# Fitting a nanobody to a helical face of a sigma factor

This site on an actinomycete RNA polymerase sigma-70 factor poses a problem of mixed chemistry. Its helices expose phenylalanines and aliphatic side chains next to arginines, aspartates and glutamates, so a binder must cover oily surface without leaving buried charges unpaired. The structures and binding effects described here may be plausible, but all are computed rather than measured.

Target sequence: MSEQDAACIERSRRDPEAFAEVFRRYAPDLTRYVTRRLGRDAADDVVAETFLAAFRQRDRYDPARPSARPWLYGIATNQMGRHVRAEVRQLRVLERTGTDQVTAPFTDRSDDRVSAQASGRSLAGALAALPKGHRDALLLIAWADLNYEETAQALGVRLGTVRSRVSHAAPRTRQEQSDNGGGHP

Starting nanobody: DVQLVESGGGLVQPGGSLRLSCAASGRTSSIKSYGWFRQAPGKAREFVVAISSDGSTEDAVSLEGRFTISRDNAKNTVYLQINSLRPEDTAVYYCASSLIRSPRYLPEGILYPYWGQGTLVTVSS

Backbone model:
């Protein structure tokens, strides 16, 4: 995967259609992440805008990087910054429904619904209270599965900055999730 | 991965109609949209029409509504209905698919990672 990313991107400088392989590899995971952050309506626009921006700046990709994933998620983070209203709306959805990841359609147990809704409100509140840079760093790790170094690359900050942001943010969000039925390792 | 196979091309007279089919197989659950493109001899490949998973469609304005896309999700098949055929519609027609619903912003086809082999439509003069 890593060697193939740089090769695909380099080939796309001469053969633009080769960039479709980068889209094929990363669009599903990126769409899932952006949908979780901004909701379905904004996600397709952000994903298309992300790959358009990546394509336009493909000659600036660092061929020594083993994976295009942090690069693409960094561009997506910038694109999401232009969709503040969708992010606010999605945090409100999380607050109202109890969680965007717990779909409990057999809701008829009232206690389960109330508990799931309370959990979502706690998490949404903790996420909304974070500065944007802290929320981006935390969610790239928690929802996009980037490690700390990849997150530093995506956000254009030093590794120590990522560690500081996650250390500050994670106890608040983990504490809220633990109060509602489970911690995240 | 995803394979797309077009069929239904052939020789037709001007003014006629033709329906092309595109059968999708493989990991089709990830496909969010299908598009039809065409390439006339000696010309660049151009966008014709697309359909997203929610049923919405988009067509190239220059084709004046003569091309209609539809899909049959149970058969994983998309169709292109071509009406009022003209000699300039002679081309190889390609089916393509995308992982997002509205890939129209990138005309180079880079948001369409899967392509069929094409089917030739010839409109005799």
């Amino acid at each position: 995967m890593s060697e193939q990313d740089a090769a695909c991107i380099e080939r796309s400088r001469r053969d633009p259609e080769a960039f479709a392989e980068v889209f094929r590899r990363y669009a599903p995971d990126l769409t899932r992440y952006v949908t979780r952050r901004l909701g379905r309506d904004a996600a397709d626009d952000v994903v298309a805008e992300t790959f358009l921006a990546a394509f336009r700046q493909r000659d600036r990709y660092d061929p020594a990087r083993p994976s295009a994933r942090p690069w693409l998620y960094g561009i997506a983070t910038n694109q999401m910054g232009r969709h503040v209203r969708a992010e606010v709306r999605q945090l409100r959805v999380l607050e109202r429904t109890g969680t965007d990841q717990v779909t409990a359609p057999f809701t008829d147990r009232s206690d389960d619904r109330v508990s799931a809704q309370a959990s979502g409100r706690s998490l949404a509140g903790a996420l909304a209270a974070l500065p944007k840079g802290h929320r981006d760093a935390l969610l790239l790790i928690a929802w996009a599965d980037l490690n700390y170094e990849e997150t530093a690359q995506a956000l254009g900050v030093r590794l120590g900055t990522v560690r500081s942001r996650v250390s500050h943010a994670a106890p608040r969000t983990r504490q809220e999730q633990s109060d509602n039925g489970g911690g995240h390792p | 991965d995803v394979q797309l196979v077009e069929s239904g091309g052939g020789l037709v007279q001007p003014g006629g109609s033709l329906r092309l089919s595109c059968a999708a197989s493989g990991r089709t659950s990830s496909i969010k949209s299908y598009g039809w493109f065409r390439q006339a001899p000696g010309k660049a490949r151009e966008f014709v029409v697309a359909i997203s998973s929610d049923g919405s469609t988009e067509d190239a304005v220059s084709l004046e509504g003569r091309f209609t896309i539809s899909r049959d999700n149970a058969k994983n098949t998309v169709y292109l209905q071509i009406n009022s055929l003209r000699p300039e519609d002679t081309a190889v027609y390609y089916c393509a698919s995308s992982l997002i619903r509205s890939p129209r912003y990138l005309p180079e086809g880079i948001l369409y990672p899967y392509w069929g082999q094409g089917t030739l439509v010839t409109v005799s003069s």

Numbering runs sequentially along each chain and follows no antibody scheme. Each step mutates the reference, meaning the best nanobody so far, and is compared with it.

## CDR3 near target Ala20 and Phe23

We begin with alanine in place of Gly109, which only grazes target Ala20. The mutation is predicted to be harmful and is dropped. Ala109 finds no stable partner, and contacts shift elsewhere: binder Lys32 pairs with target Asp44, while binder Leu106 leaves target Leu52. The added methyl may alter the loop's shape.

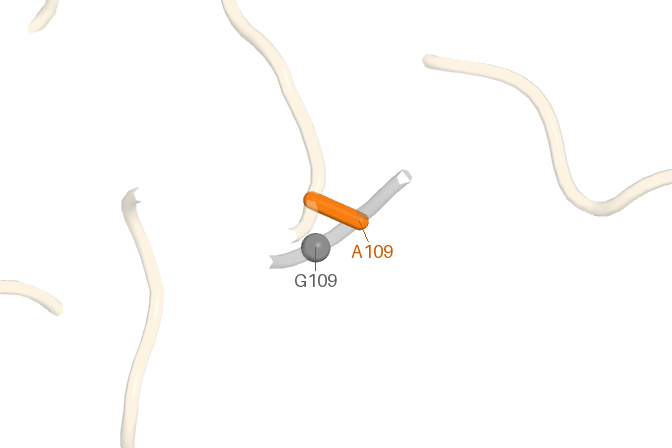
Alanine in place of Gly109, with no target residue near enough to draw; close-ups show old side chains in gray, new ones in orange and target residues in blue. Dashes in these pictures mark polar contacts in a single prediction; the discussion ignores those that don't recur across predictions.

Next comes tyrosine in place of Pro113, which rests against target Phe23 and Arg24. This is expected to hurt badly, and the reference stands. No reliable binding arrangement emerges, perhaps because the large ring has too little room.

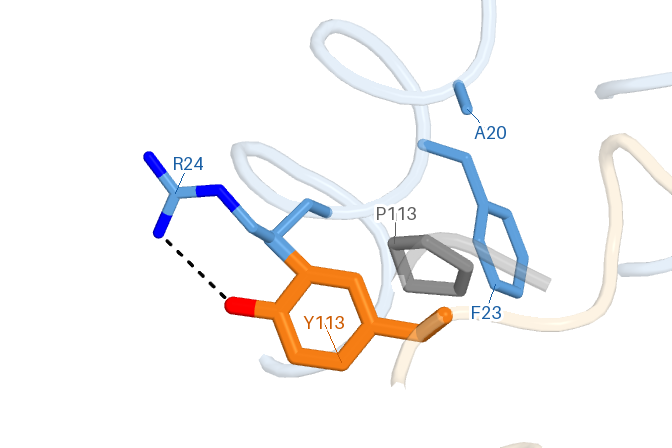
Tyrosine in place of Pro113, with target Ala20, Phe23 and Arg24.

## The CDR1 margin

This step puts isoleucine in place of Ser30, which has no lasting contact with the target. The variant is expected to be a stronger binder and becomes the reference. Ile30 has no lasting contact either, so the contacts leave the gain unexplained.

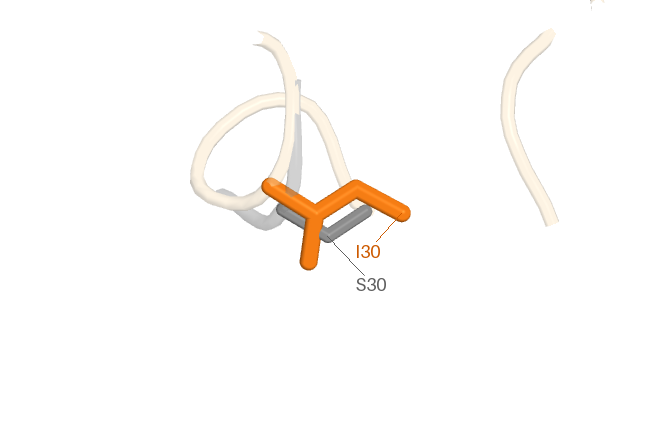
Isoleucine in place of Ser30, with no target residue near enough to draw.

## CDR3 across the helices

Three mutations come together: tyrosine in place of Leu106, histidine in place of Tyr112 and glutamate in place of Tyr114. The old residues respectively lean on target Leu52, brush Ala20 and lie against Arg24. The set is predicted to be harmful and is discarded. Tyr106 loses target Leu52, Glu114 scarcely reaches Arg24, and His112 still brushes Ala20. Lost packing may be responsible, though no single mutation can be blamed.

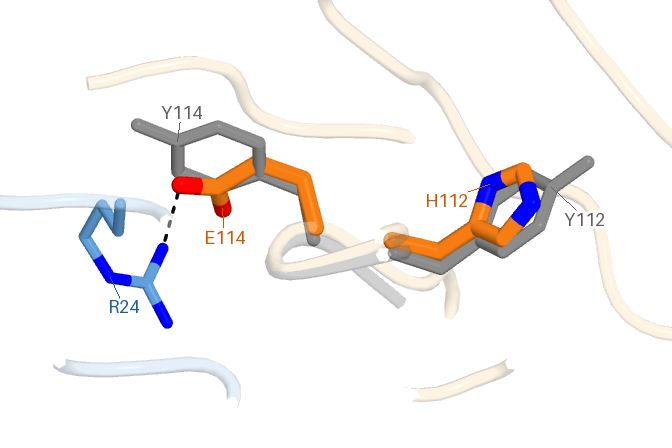
Glutamate in place of Tyr114 and histidine in place of Tyr112, with target Arg24.

Now consider glycine in place of Ser98, aspartate in place of Leu99 and leucine in place of Ile110. Ser98 skims target Phe23; Leu99 covers target Phe23, Arg24, Ala27 and Pro28; Ile110 meets target Phe19, Leu52 and Phe55. The result is expected to be a much weaker binder and is set aside. Its placement on the target is uncertain. Putting a charge on nonpolar surface is a plausible cause, but the other mutations may contribute.

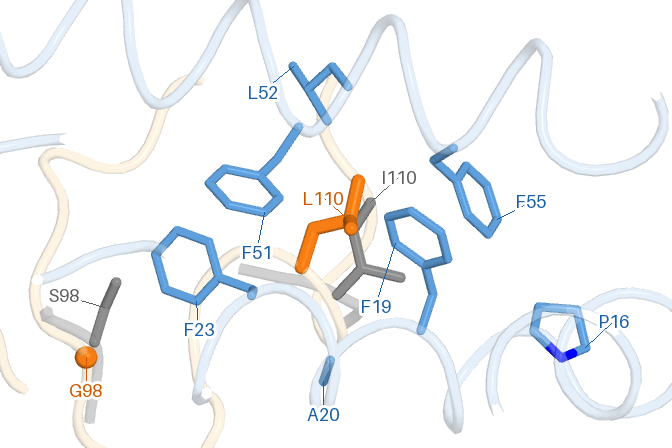
Leucine in place of Ile110 and glycine in place of Ser98, overlaid on the earlier design's pose, with target Pro16, Phe19, Ala20, Phe23, Phe51, Leu52 and Phe55.

Alanine in place of Gly109 returns, now alongside Ile30, with the glycine again just reaching target Ala20. It is predicted to be harmless, but offers no gain and is not kept. Ala109 has no stable contact. Binder Leu106 again leaves target Leu52, while binder Ser102, Arg104 and Tyr105 engage target Asp45, which may compensate. A mutation's predicted effect can depend on its background.

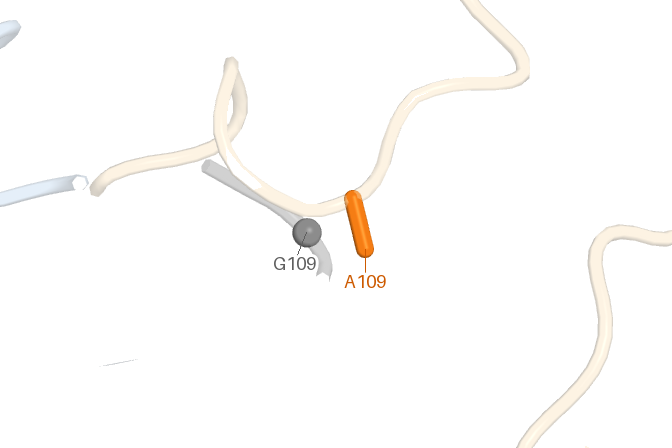
Alanine in place of Gly109, with no target residue within drawing range.

## The charged edge around target Asp44

This step combines methionine in place of Tyr34, leucine in place of Arg101 and valine in place of Pro103. Only Arg101 has steady contacts: it lies against target Asp44, forms a salt bridge with it and hydrogen-bonds to the backbone of target Arg40. The combination is predicted to be helpful, and all three mutations carry forward.

Leu101 uses its backbone to hydrogen-bond to target Asp44. Binder Ser102 gains a hydrogen bond to target Asp45, and binder Tyr105 settles against target Asp45 and Ala48. Meanwhile, binder Leu99 loses some packing and Arg104 loses its salt bridge to target Glu49. The loop may sit better overall, but the credit belongs to the whole set.

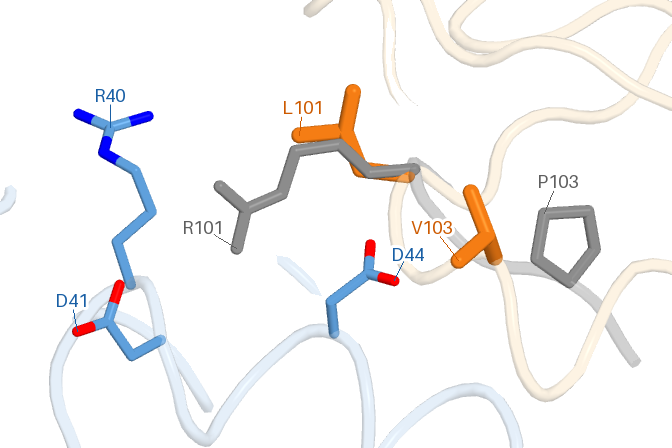
Leucine in place of Arg101 and valine in place of Pro103, with target Arg40, Asp41 and Asp44.

## The hydrophobic patch and its borders

We turn to serine in place of Glu108, which lies against target Leu52. The mutation is expected to help and joins the reference. Ser108 hardly touches that leucine, while binder Arg45 adds packing against target Glu17. Removing a carboxylate from beside a nonpolar side chain probably lowers the cost of shedding water.

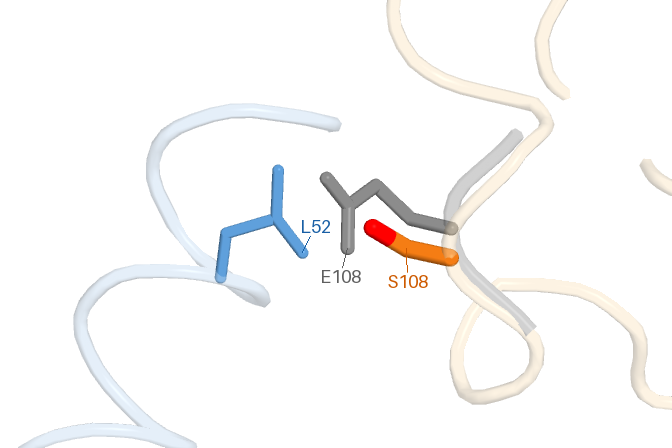
Serine in place of Glu108, with target Leu52.

The next variant has glutamate in place of Ser102, phenylalanine in place of Leu111 and serine in place of Tyr112. Ser102 hydrogen-bonds to target Asp44 and Asp45, Leu111 sits on target Phe23 and Leu52, and Tyr112 grazes target Ala20. The set is predicted to be very harmful and is dropped. No convincing complex is modelled. Repulsion between acids and crowding by the new ring are both possible causes.

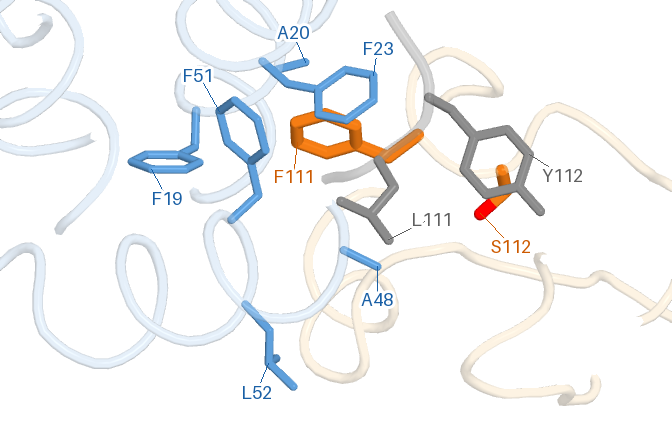
Phenylalanine in place of Leu111 and serine in place of Tyr112, with target Phe19, Ala20, Phe23, Ala48, Phe51 and Leu52.

Now take glycine in place of Pro113, whose ring still meets target Phe23 and Arg24. This design is expected to be a stronger binder and becomes the reference. Gly113 makes only glancing contact, but binder Leu99 gains target Ala27 and binder Leu111 gains target Ala48. Binder Ser102 loses its bond to target Asp45, and binder Lys32 approaches the like-charged target Arg40. A small, flexible residue may let its neighbours settle, which also fits the earlier tyrosine result.

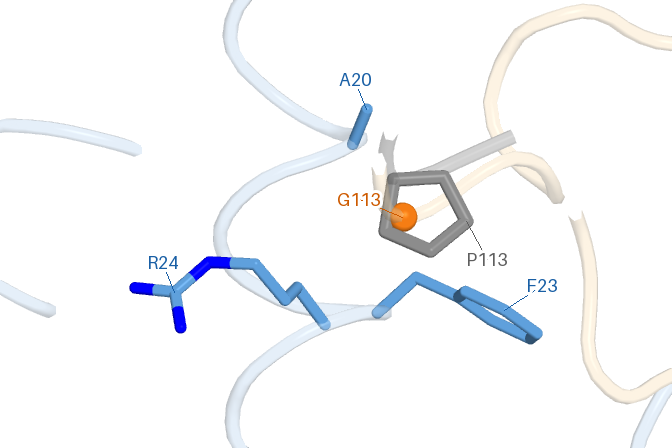
Glycine in place of Pro113, with target Ala20, Phe23 and Arg24.

Methionine in place of Ile110 changes the side chain lying on target Phe19, Leu52 and Phe55. It is expected to hurt, so isoleucine stays. Methionine reaches the same residues, and the contacts alone do not explain the loss. Its more flexible chain may cost more to hold still.

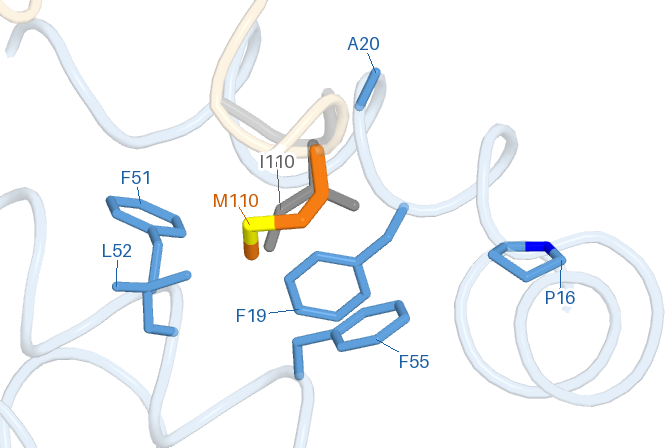
Methionine in place of Ile110, with target Pro16, Phe19, Ala20, Phe51, Leu52 and Phe55.

Another step puts glutamine in place of Ile100, which nestles against target Phe23, Val47 and Ala48. The variant is expected to be a weaker binder and is not kept. Gln100 loses target Val47, and binder Ser102 loses a hydrogen bond to target Asp44. A polar amide probably suits this oily spot poorly.

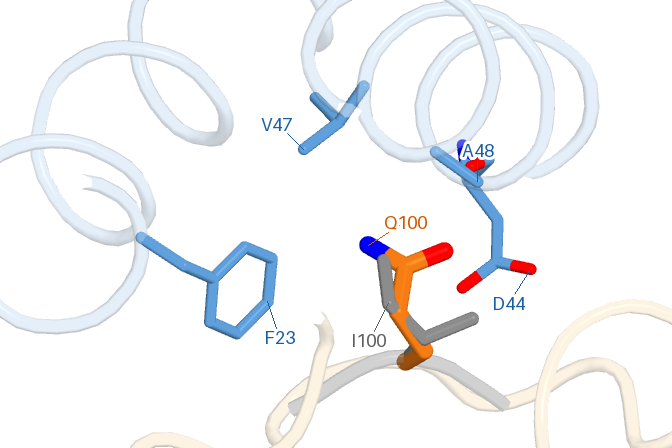
Glutamine in place of Ile100, with target Phe23, Asp44, Val47 and Ala48.

## The flanks at target Asp45 and Arg24

Here we have threonine in place of Ser102, tyrosine in place of Arg104 and arginine in place of Tyr114. The old residues respectively hydrogen-bond to target Asp44, pair with Asp45 and rest on Arg24. Together the mutations are expected to hurt greatly, leaving the reference unchanged. The variant has no dependable placement. Losing a salt bridge, crowding position 102 or bringing positive charge toward target Arg24 could each contribute.

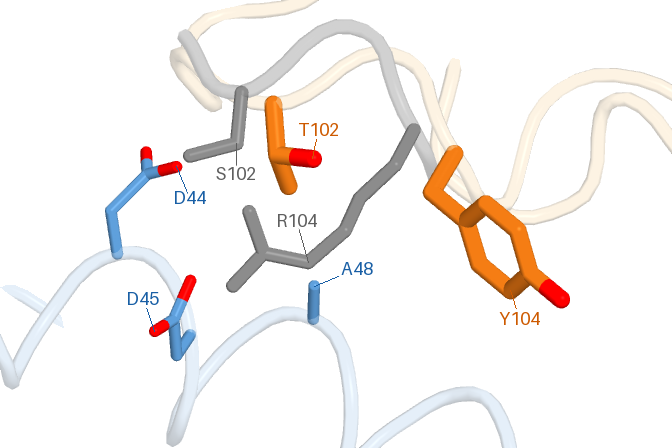
Threonine in place of Ser102 and tyrosine in place of Arg104, overlaid on the earlier design's pose, with target Asp44, Asp45 and Ala48.

Consider tyrosine in place of Leu99, isoleucine in place of Leu101 and serine in place of Gly113. Leu99 covers target Phe23, Ala27 and Pro28, the Leu101 backbone bonds to target Asp44, and Gly113 skims target Ala20, Phe23 and Arg24. The set is predicted to be harmful and is discarded. Tyr99 keeps the same partners, Ile101 adds packing on target Asp44, and Ser113 presses on target Arg24. These contacts do not account for the loss, though extra bulk at 99 or 113 might strain the fit.

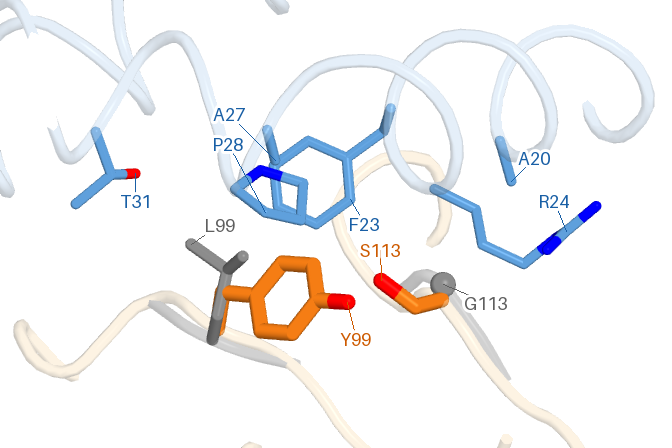
Tyrosine in place of Leu99 and serine in place of Gly113, with target Ala20, Phe23, Arg24, Ala27, Pro28 and Thr31.

Glutamate in place of Tyr114, which lies along target Arg24, now appears alone. It is predicted to be harmless but no better, so tyrosine remains. Glu114 forms no lasting contact despite the opposite charge nearby, and the tyrosine's packing seems dispensable in this background.

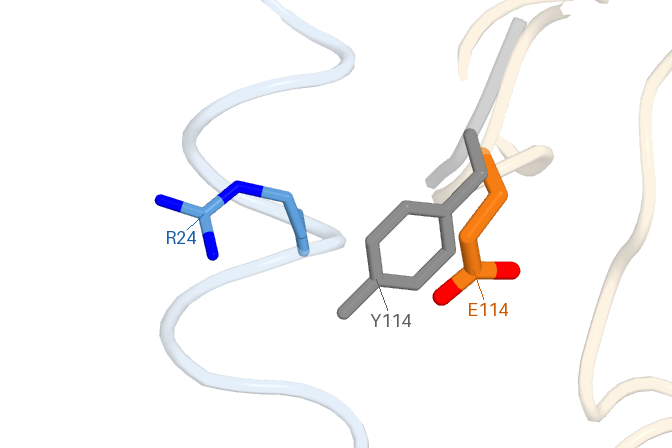
Glutamate in place of Tyr114, with target Arg24.

## The whole interface

The best design carries Ile30, Met34, Leu101, Val103, Ser108 and Gly113. It is expected to be a much stronger binder than the starting nanobody, and its interface is modelled with confidence.

Final sequence: DVQLVESGGGLVQPGGSLRLSCAASGRTSIIKSMGWFRQAPGKAREFVVAISSDGSTEDAVSLEGRFTISRDNAKNTVYLQINSLRPEDTAVYYCASSLILSVRYLPSGILYGYWGQGTLVTVSS

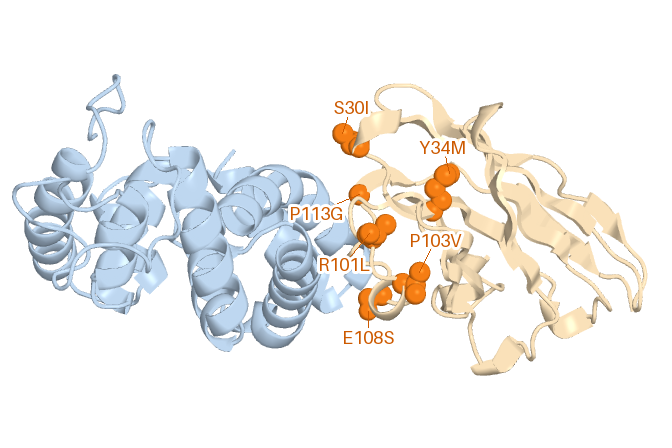
The final complex, with the target in pale blue, the binder in pale orange and side chains that differ from the start as orange spheres.

The predictions favor branched aliphatic side chains from CDR3 over the target's nonpolar face. Binder Leu99, Ile100 and Leu111 gather around target Phe23, while binder Ile110 covers target Phe19, Leu52 and Phe55. The acidic rim is met by hydrogen-bond donors and positive charge: binder Ser102 at target Asp44, Arg104 at target Asp45, Tyr105 at target Asp45 and Glu49, and framework Arg45 at target Glu17.

They also favor small residues beside the binder's core, serine at 108 and glycine at 113, along with isoleucine at 30 for unexplained reasons. They argue against a polar amide at 100, methionine at 110 and a bulky ring at 113. Acids at 99 and 102 also look best avoided, although that evidence comes only from combined mutations.